# Mutants of a minibinder against a Corynebacterium DUF4298 protein

The target was a DUF4298 domain-containing protein from Corynebacterium.

Target sequence: MPAPSTCVERAGNVICAYNGTMAAEQMKRIQVNDERLTQITRFNNAHENFPEDLAQAWDTLKPLIAYYEGQWSRDLAETDAAYGVLSEDGVWNEMGNFYDLLKELSQVSTRIIEEYEGENAVE

Starting binder: MSLLEQVREASEELEEIPVEGFDDPIARKPLEERRRFMRRLLNGEPASGDADPAVLARYRAFADGSNEFLLRSALRMLNAGIEEFREVLARSQ

Backbone model:
């Protein structure tokens, strides 16, 4: 049994108006959207620093790319060490993974912004 | 000229560096490995025969010229390598 939909104080009395189907539908609508607010709030808080994290990842990757483009082949030839960075395509694959991530992020972000602006681009 | 064509031309330039001028076999090894890697990239062939589909797609996107980020990196790698290997050759004389 759902709780009373509305209780109003009048002259020291609590009067509850029970509106069966409409009150239940209103409460479900509020609860669904409260959960949506909770989910979006958690998402925004969890990713607040993502642009900075992305920039830091690039700052890590950029000198790694420079190494791979230059000194890497010399080190590979001159050592027998079994480091992953000395594999032929380990750095290459992570360069590709990072670029693919950036491209996908750009495409998704652009689509969402355009959808929002299109919905709000009214006469 | 496309980025892919520029990479091919640089790879051909790398292939033309005379290994006979290198007295030290270890000095030759980086040149030979870069040549092999470039040939594989331009042919769209990853080193591992069991590469996953994303890796295969990446090699294909390089070889067909559509991944300009990787092509620009390859061009920088080739130009730096050509300069370095020619400097080593000049010192060997």

Nothing here was measured at the bench; the structures and the outcomes alike were predicted by computation.

## Helix 2 near target A77 and E88

The first mutant, K29→F in binder helix 2, was predicted to bind far worse than the starting design. The lysine had only grazed target L76 and A77. With phenylalanine in its place, the binder could not be placed on the target with any confidence, so there were no reliable new contacts to explain the loss.

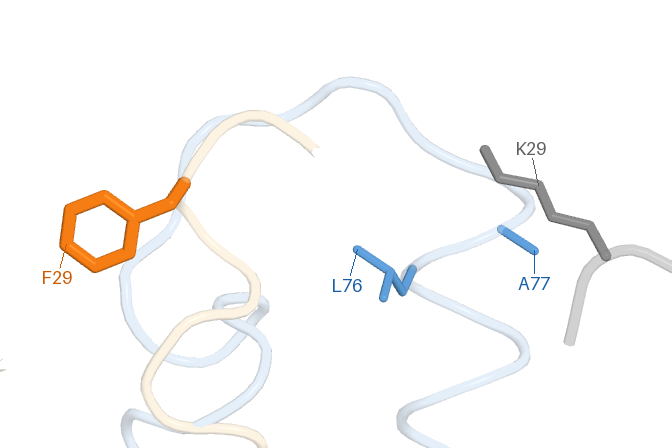
K29→F near target L76 and A77, with the mutant laid onto the earlier design's pose, the old side chain in gray, the new one in orange and target residues in blue. Dashes in these pictures mark polar contacts in a single prediction; a bond that most other predictions lack is treated as absent in the text.

With R40→Y, further along helix 2, predicted binding was essentially unchanged. The arginine had formed a salt bridge with E88 in a target loop, which the tyrosine hardly reached, while binder L70 picked up a contact with target G96. The bridge appeared dispensable in this setting, but the edit offered no advantage and was not kept.

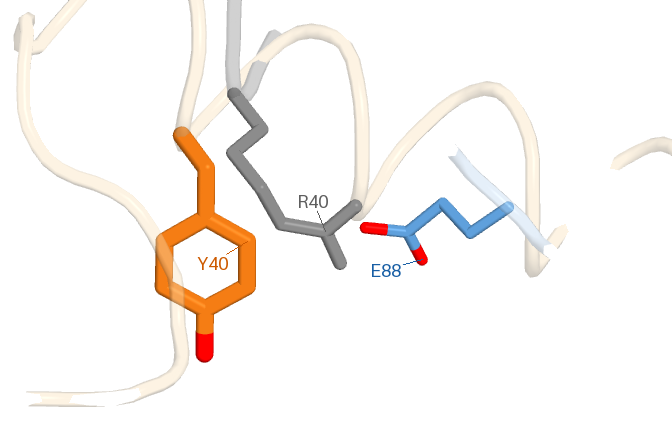
R40→Y beside target E88.

## Helix 4 and the target helices

Shortening an acid in binder helix 4, E84→D, also left predicted binding about where it was. Glutamate and aspartate each formed a salt bridge with target R74, suggesting that the exact reach of the carboxylate mattered little.

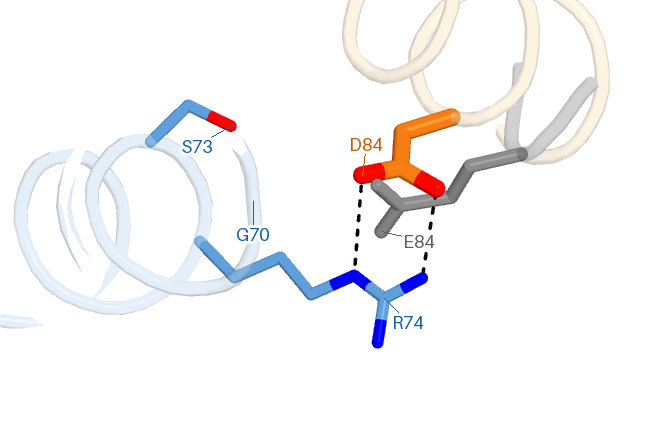
E84→D with target G70, S73 and R74.

The helix 4 mutant F69→M was expected to be neither a stronger nor a weaker binder. Methionine lay against target M95 and Y99, as phenylalanine had. A flexible hydrophobic chain apparently covered this patch as well as an aromatic ring did.

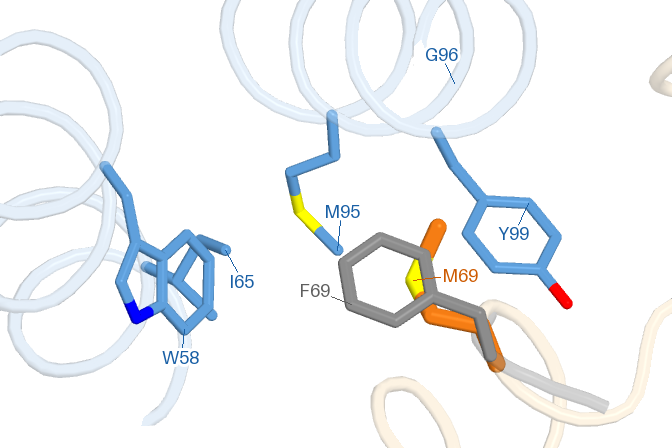
F69→M among target residues including I65, M95 and Y99.

One turn along the same helix, S73→D made no appreciable difference to predicted binding. The serine had hydrogen-bonded to target E69, whereas aspartate rested against target E69 and M95, bringing its negative charge close to the glutamate's. The added packing may have offset the repulsion and the lost bond. The starting sequence remained the best design so far.

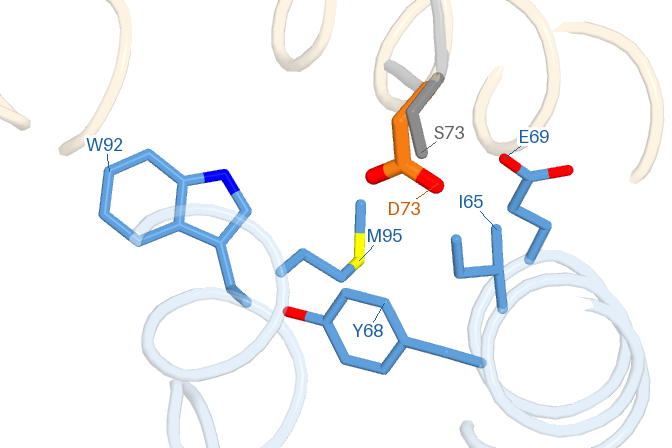
S73→D with target Y68, E69 and M95 among its neighbors.

## Helix 2 along the target's W72 helix

E33→I, in binder helix 2, was predicted to strengthen binding greatly. The glutamate had made only glancing contact with target L76, but isoleucine nestled against target W72, S73, L76 and A77. That surface is largely nonpolar, and it probably suited a branched hydrocarbon much better than a carboxylate, which is costly to take out of water. This mutant became the best design so far.

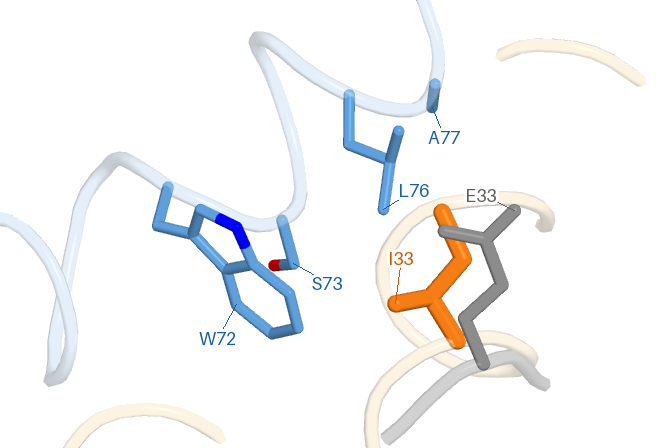
E33→I with target W72, S73, L76 and A77.

On that background, P30→E, a turn earlier in helix 2, improved predicted binding. Proline had leaned on target S73, R74 and A77. Glutamate stayed against target S73 and R74, adding a hydrogen bond to the former and a salt bridge to the latter. Its neighbors adjusted too: binder I26 met target E78, binder K29 hydrogen-bonded to the backbone of target A77, and binder R34 took over from I33 in touching target S73.

The new polar pairing was a likely source of the gain, though removing a proline from a helix may also have helped. The edit was carried forward with E33→I.

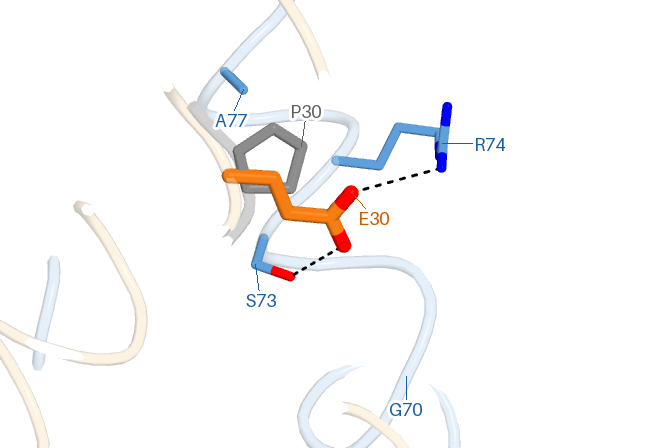
P30→E with target G70, S73, R74 and A77.

The next helix 2 mutant, F37→K, was predicted to bind about as well as the best design so far. The phenyl ring had sat among target Y68, E88, D89 and W92. Lysine still touched target E88 and W92, hydrogen-bonded to Y68, made backbone-mediated hydrogen bonds with E88 and formed a salt bridge with D89. Elsewhere, binder I33 regained target S73, and binder R58 lost its hydrogen bond to target N93. The new polar bonds may only have repaid the lost ring packing and the cost of partly burying a charge, and the edit was not kept.

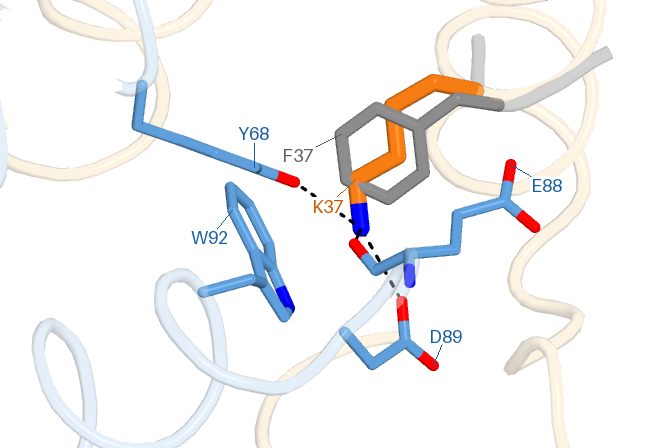
F37→K among target Y68, E88, D89 and W92.

## Around target Y68, E69 and W92

Predicted binding held steady with R76→H in binder helix 4. Histidine stayed in contact with target E69 but lacked the arginine's salt bridge to it. That ion pair seemed to contribute little, as often happens where water competes for the charges.

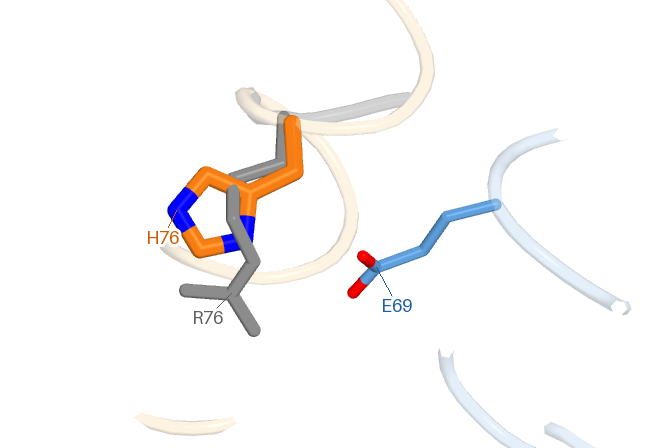
R76→H beside target E69.

In binder helix 3, F62→V was predicted neither to strengthen nor to weaken binding. The smaller valine still reached target W92, although binder R58 and Y59 both lost their contact with that tryptophan, and R58 also lost its hydrogen bond to target N93. A full aromatic ring did not seem necessary here. The best design so far still carried only E33→I and P30→E.

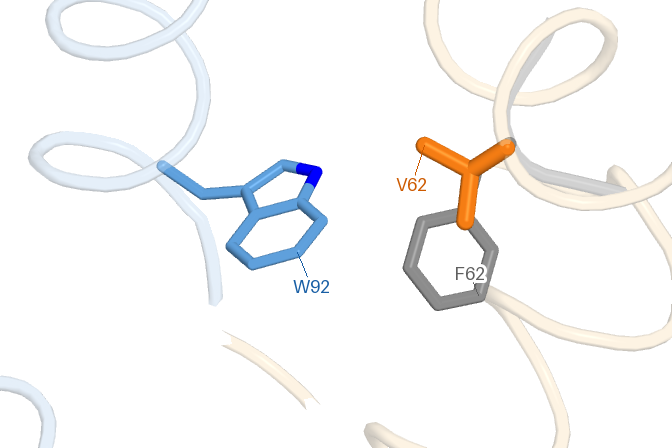
F62→V beside target W92.

Back in helix 2, the F37→H mutant was expected to be a stronger binder. Where phenylalanine had simply rested against target Y68, E88, D89 and W92, histidine lay against target Y68 and W72 and hydrogen-bonded to both Y68 and the backbone of E88.

Lysine had also made hydrogen bonds here without a net gain, so polarity alone was an unlikely explanation. More plausibly, a site lined with both aromatic and polar groups favored a compact ring that could pack and hydrogen-bond at once. The edit joined the other two in the best design so far.

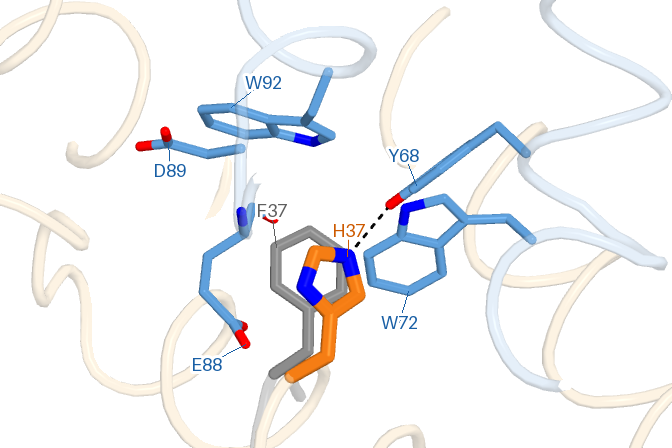
F37→H with target Y68, W72, E88, D89 and W92.

A80→K, in binder helix 4, left predicted binding much the same. Alanine had just brushed target E69, and the longer lysine only skimmed target A66 and E69, forming no salt bridge. Binder I33 lost contact with target W72, binder Y59 stopped packing against target D89, and binder H37 lost its bond to the target E88 backbone. The contacts did not explain why these losses cost so little. Alanine was retained.

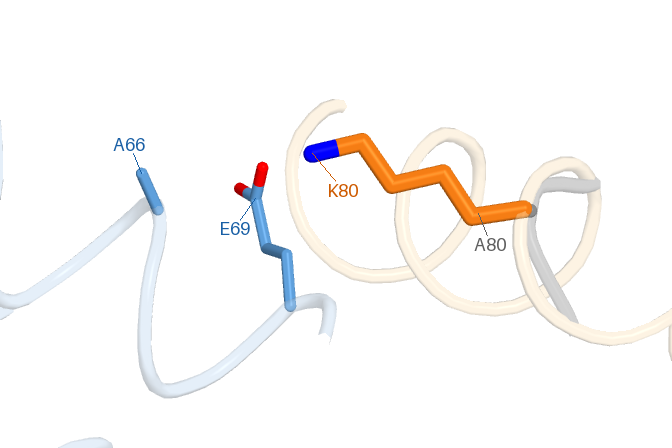
A80→K near target A66 and E69.

The helix 3 mutant Y59→N was predicted to bind no better and no worse. Tyrosine had hydrogen-bonded to target D89 and lain against D89 and W92; asparagine instead hydrogen-bonded to target W92. Binder R40 gained a salt bridge with target D89, and binder R58 bonded to the backbone of target N93 while leaving W92. Binder V55 lost target N93, and binder H37 lost its bond to the target E88 backbone. These exchanges seemed roughly to cancel, and the tyrosine stayed.

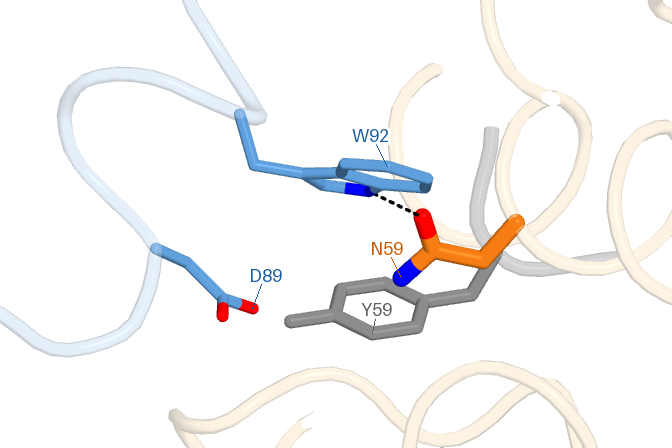
Y59→N with target D89 and W92.

## From target R74 to the E88 loop

Near the beginning of binder helix 2, A27→G had no clear effect on predicted binding. Alanine and glycine alike made only marginal contact with target R74, so the methyl group was probably doing little at the interface. The edit was not carried forward.

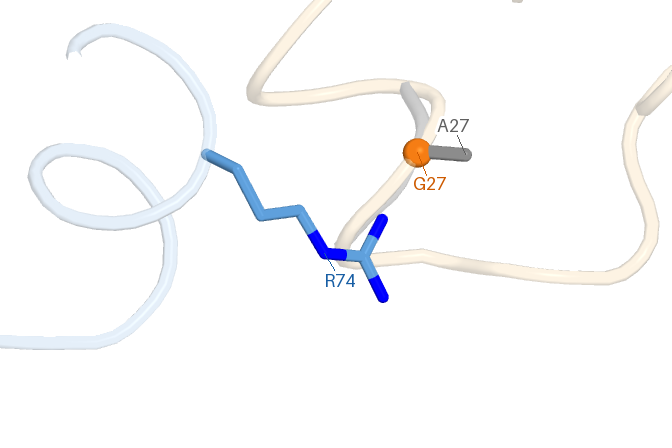
A27→G near target R74.

In binder helix 4, S73→T was predicted to weaken binding. Threonine pressed against target Y68, E69 and M95 without the serine's hydrogen bond to E69. Binder H37 traded its bond to the target E88 backbone for simple contact with that residue, binder R58 let go of target W92 and N93, and binder F69 gained target I65.

Aspartate had also given up the serine's hydrogen bond without penalty, albeit in the starting design, so that loss alone was a doubtful explanation. Threonine's branch close to the backbone may instead have crowded the site and shifted the surrounding contacts. Serine was kept.

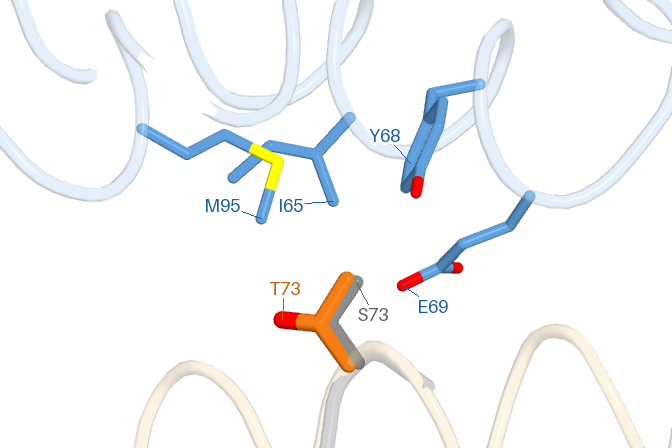
S73→T among target I65, Y68, E69 and M95.

With A47→V, in the binder loop between helices 2 and 3, predicted binding was effectively unchanged. Valine kept alanine's contact with target E88 and extended to D89, while binder Y59 ceased to pack against that same aspartate. One contact seemed merely to replace another, and the edit was not adopted.

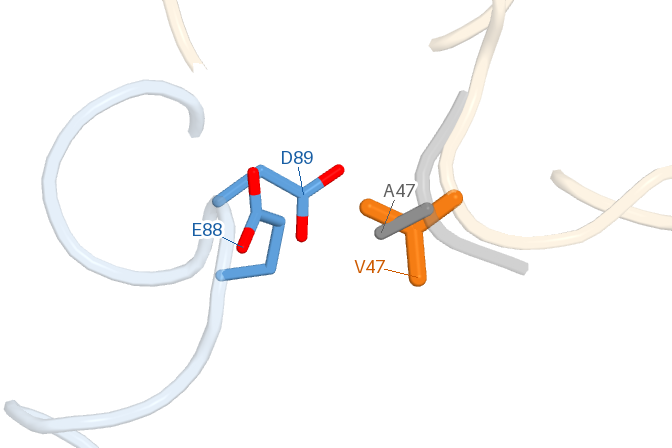
A47→V beside target E88 and D89.

## The interface as a whole

The best design overall carried P30→E, E33→I and F37→H, all along one face of helix 2. It was predicted to bind far better than the start, and its interface was modelled with confidence.

Final binder: MSLLEQVREASEELEEIPVEGFDDPIARKELEIRRRHMRRLLNGEPASGDADPAVLARYRAFADGSNEFLLRSALRMLNAGIEEFREVLARSQ

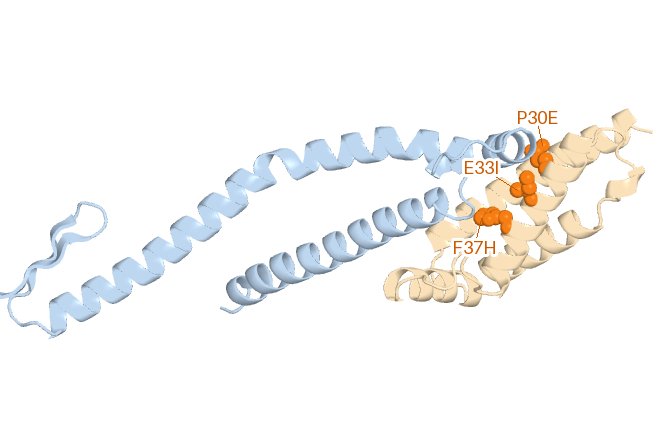
The whole final complex, with the target in pale blue, the binder in pale orange and the side chains changed by P30→E, E33→I and F37→H as orange spheres.

The predictions favored a helix 2 that matched the changing chemistry of the target surface. Above all, that meant a hydrophobic side chain at binder position 33, against target W72, L76 and A77. They also favored an acid at position 30, facing target S73 and R74, and a hydrogen-bonding ring at position 37, between target Y68, W72 and the E88 backbone.

The rest of the modelled interface centered on nonpolar cover for target W92, M95 and Y99, supplied by binder L41, Y59, F62, F69 and L70, with binder M77 against target Y68 and W72 and binder R58 paired with target D100. Binder positions 59, 62 and 69 each tolerated a smaller side chain, and the salt bridges from binder R40 and R76 could each be given up. The predictions argued for keeping a small, unbranched serine at binder position 73, and for avoiding threonine there and, most strongly, phenylalanine at position 29.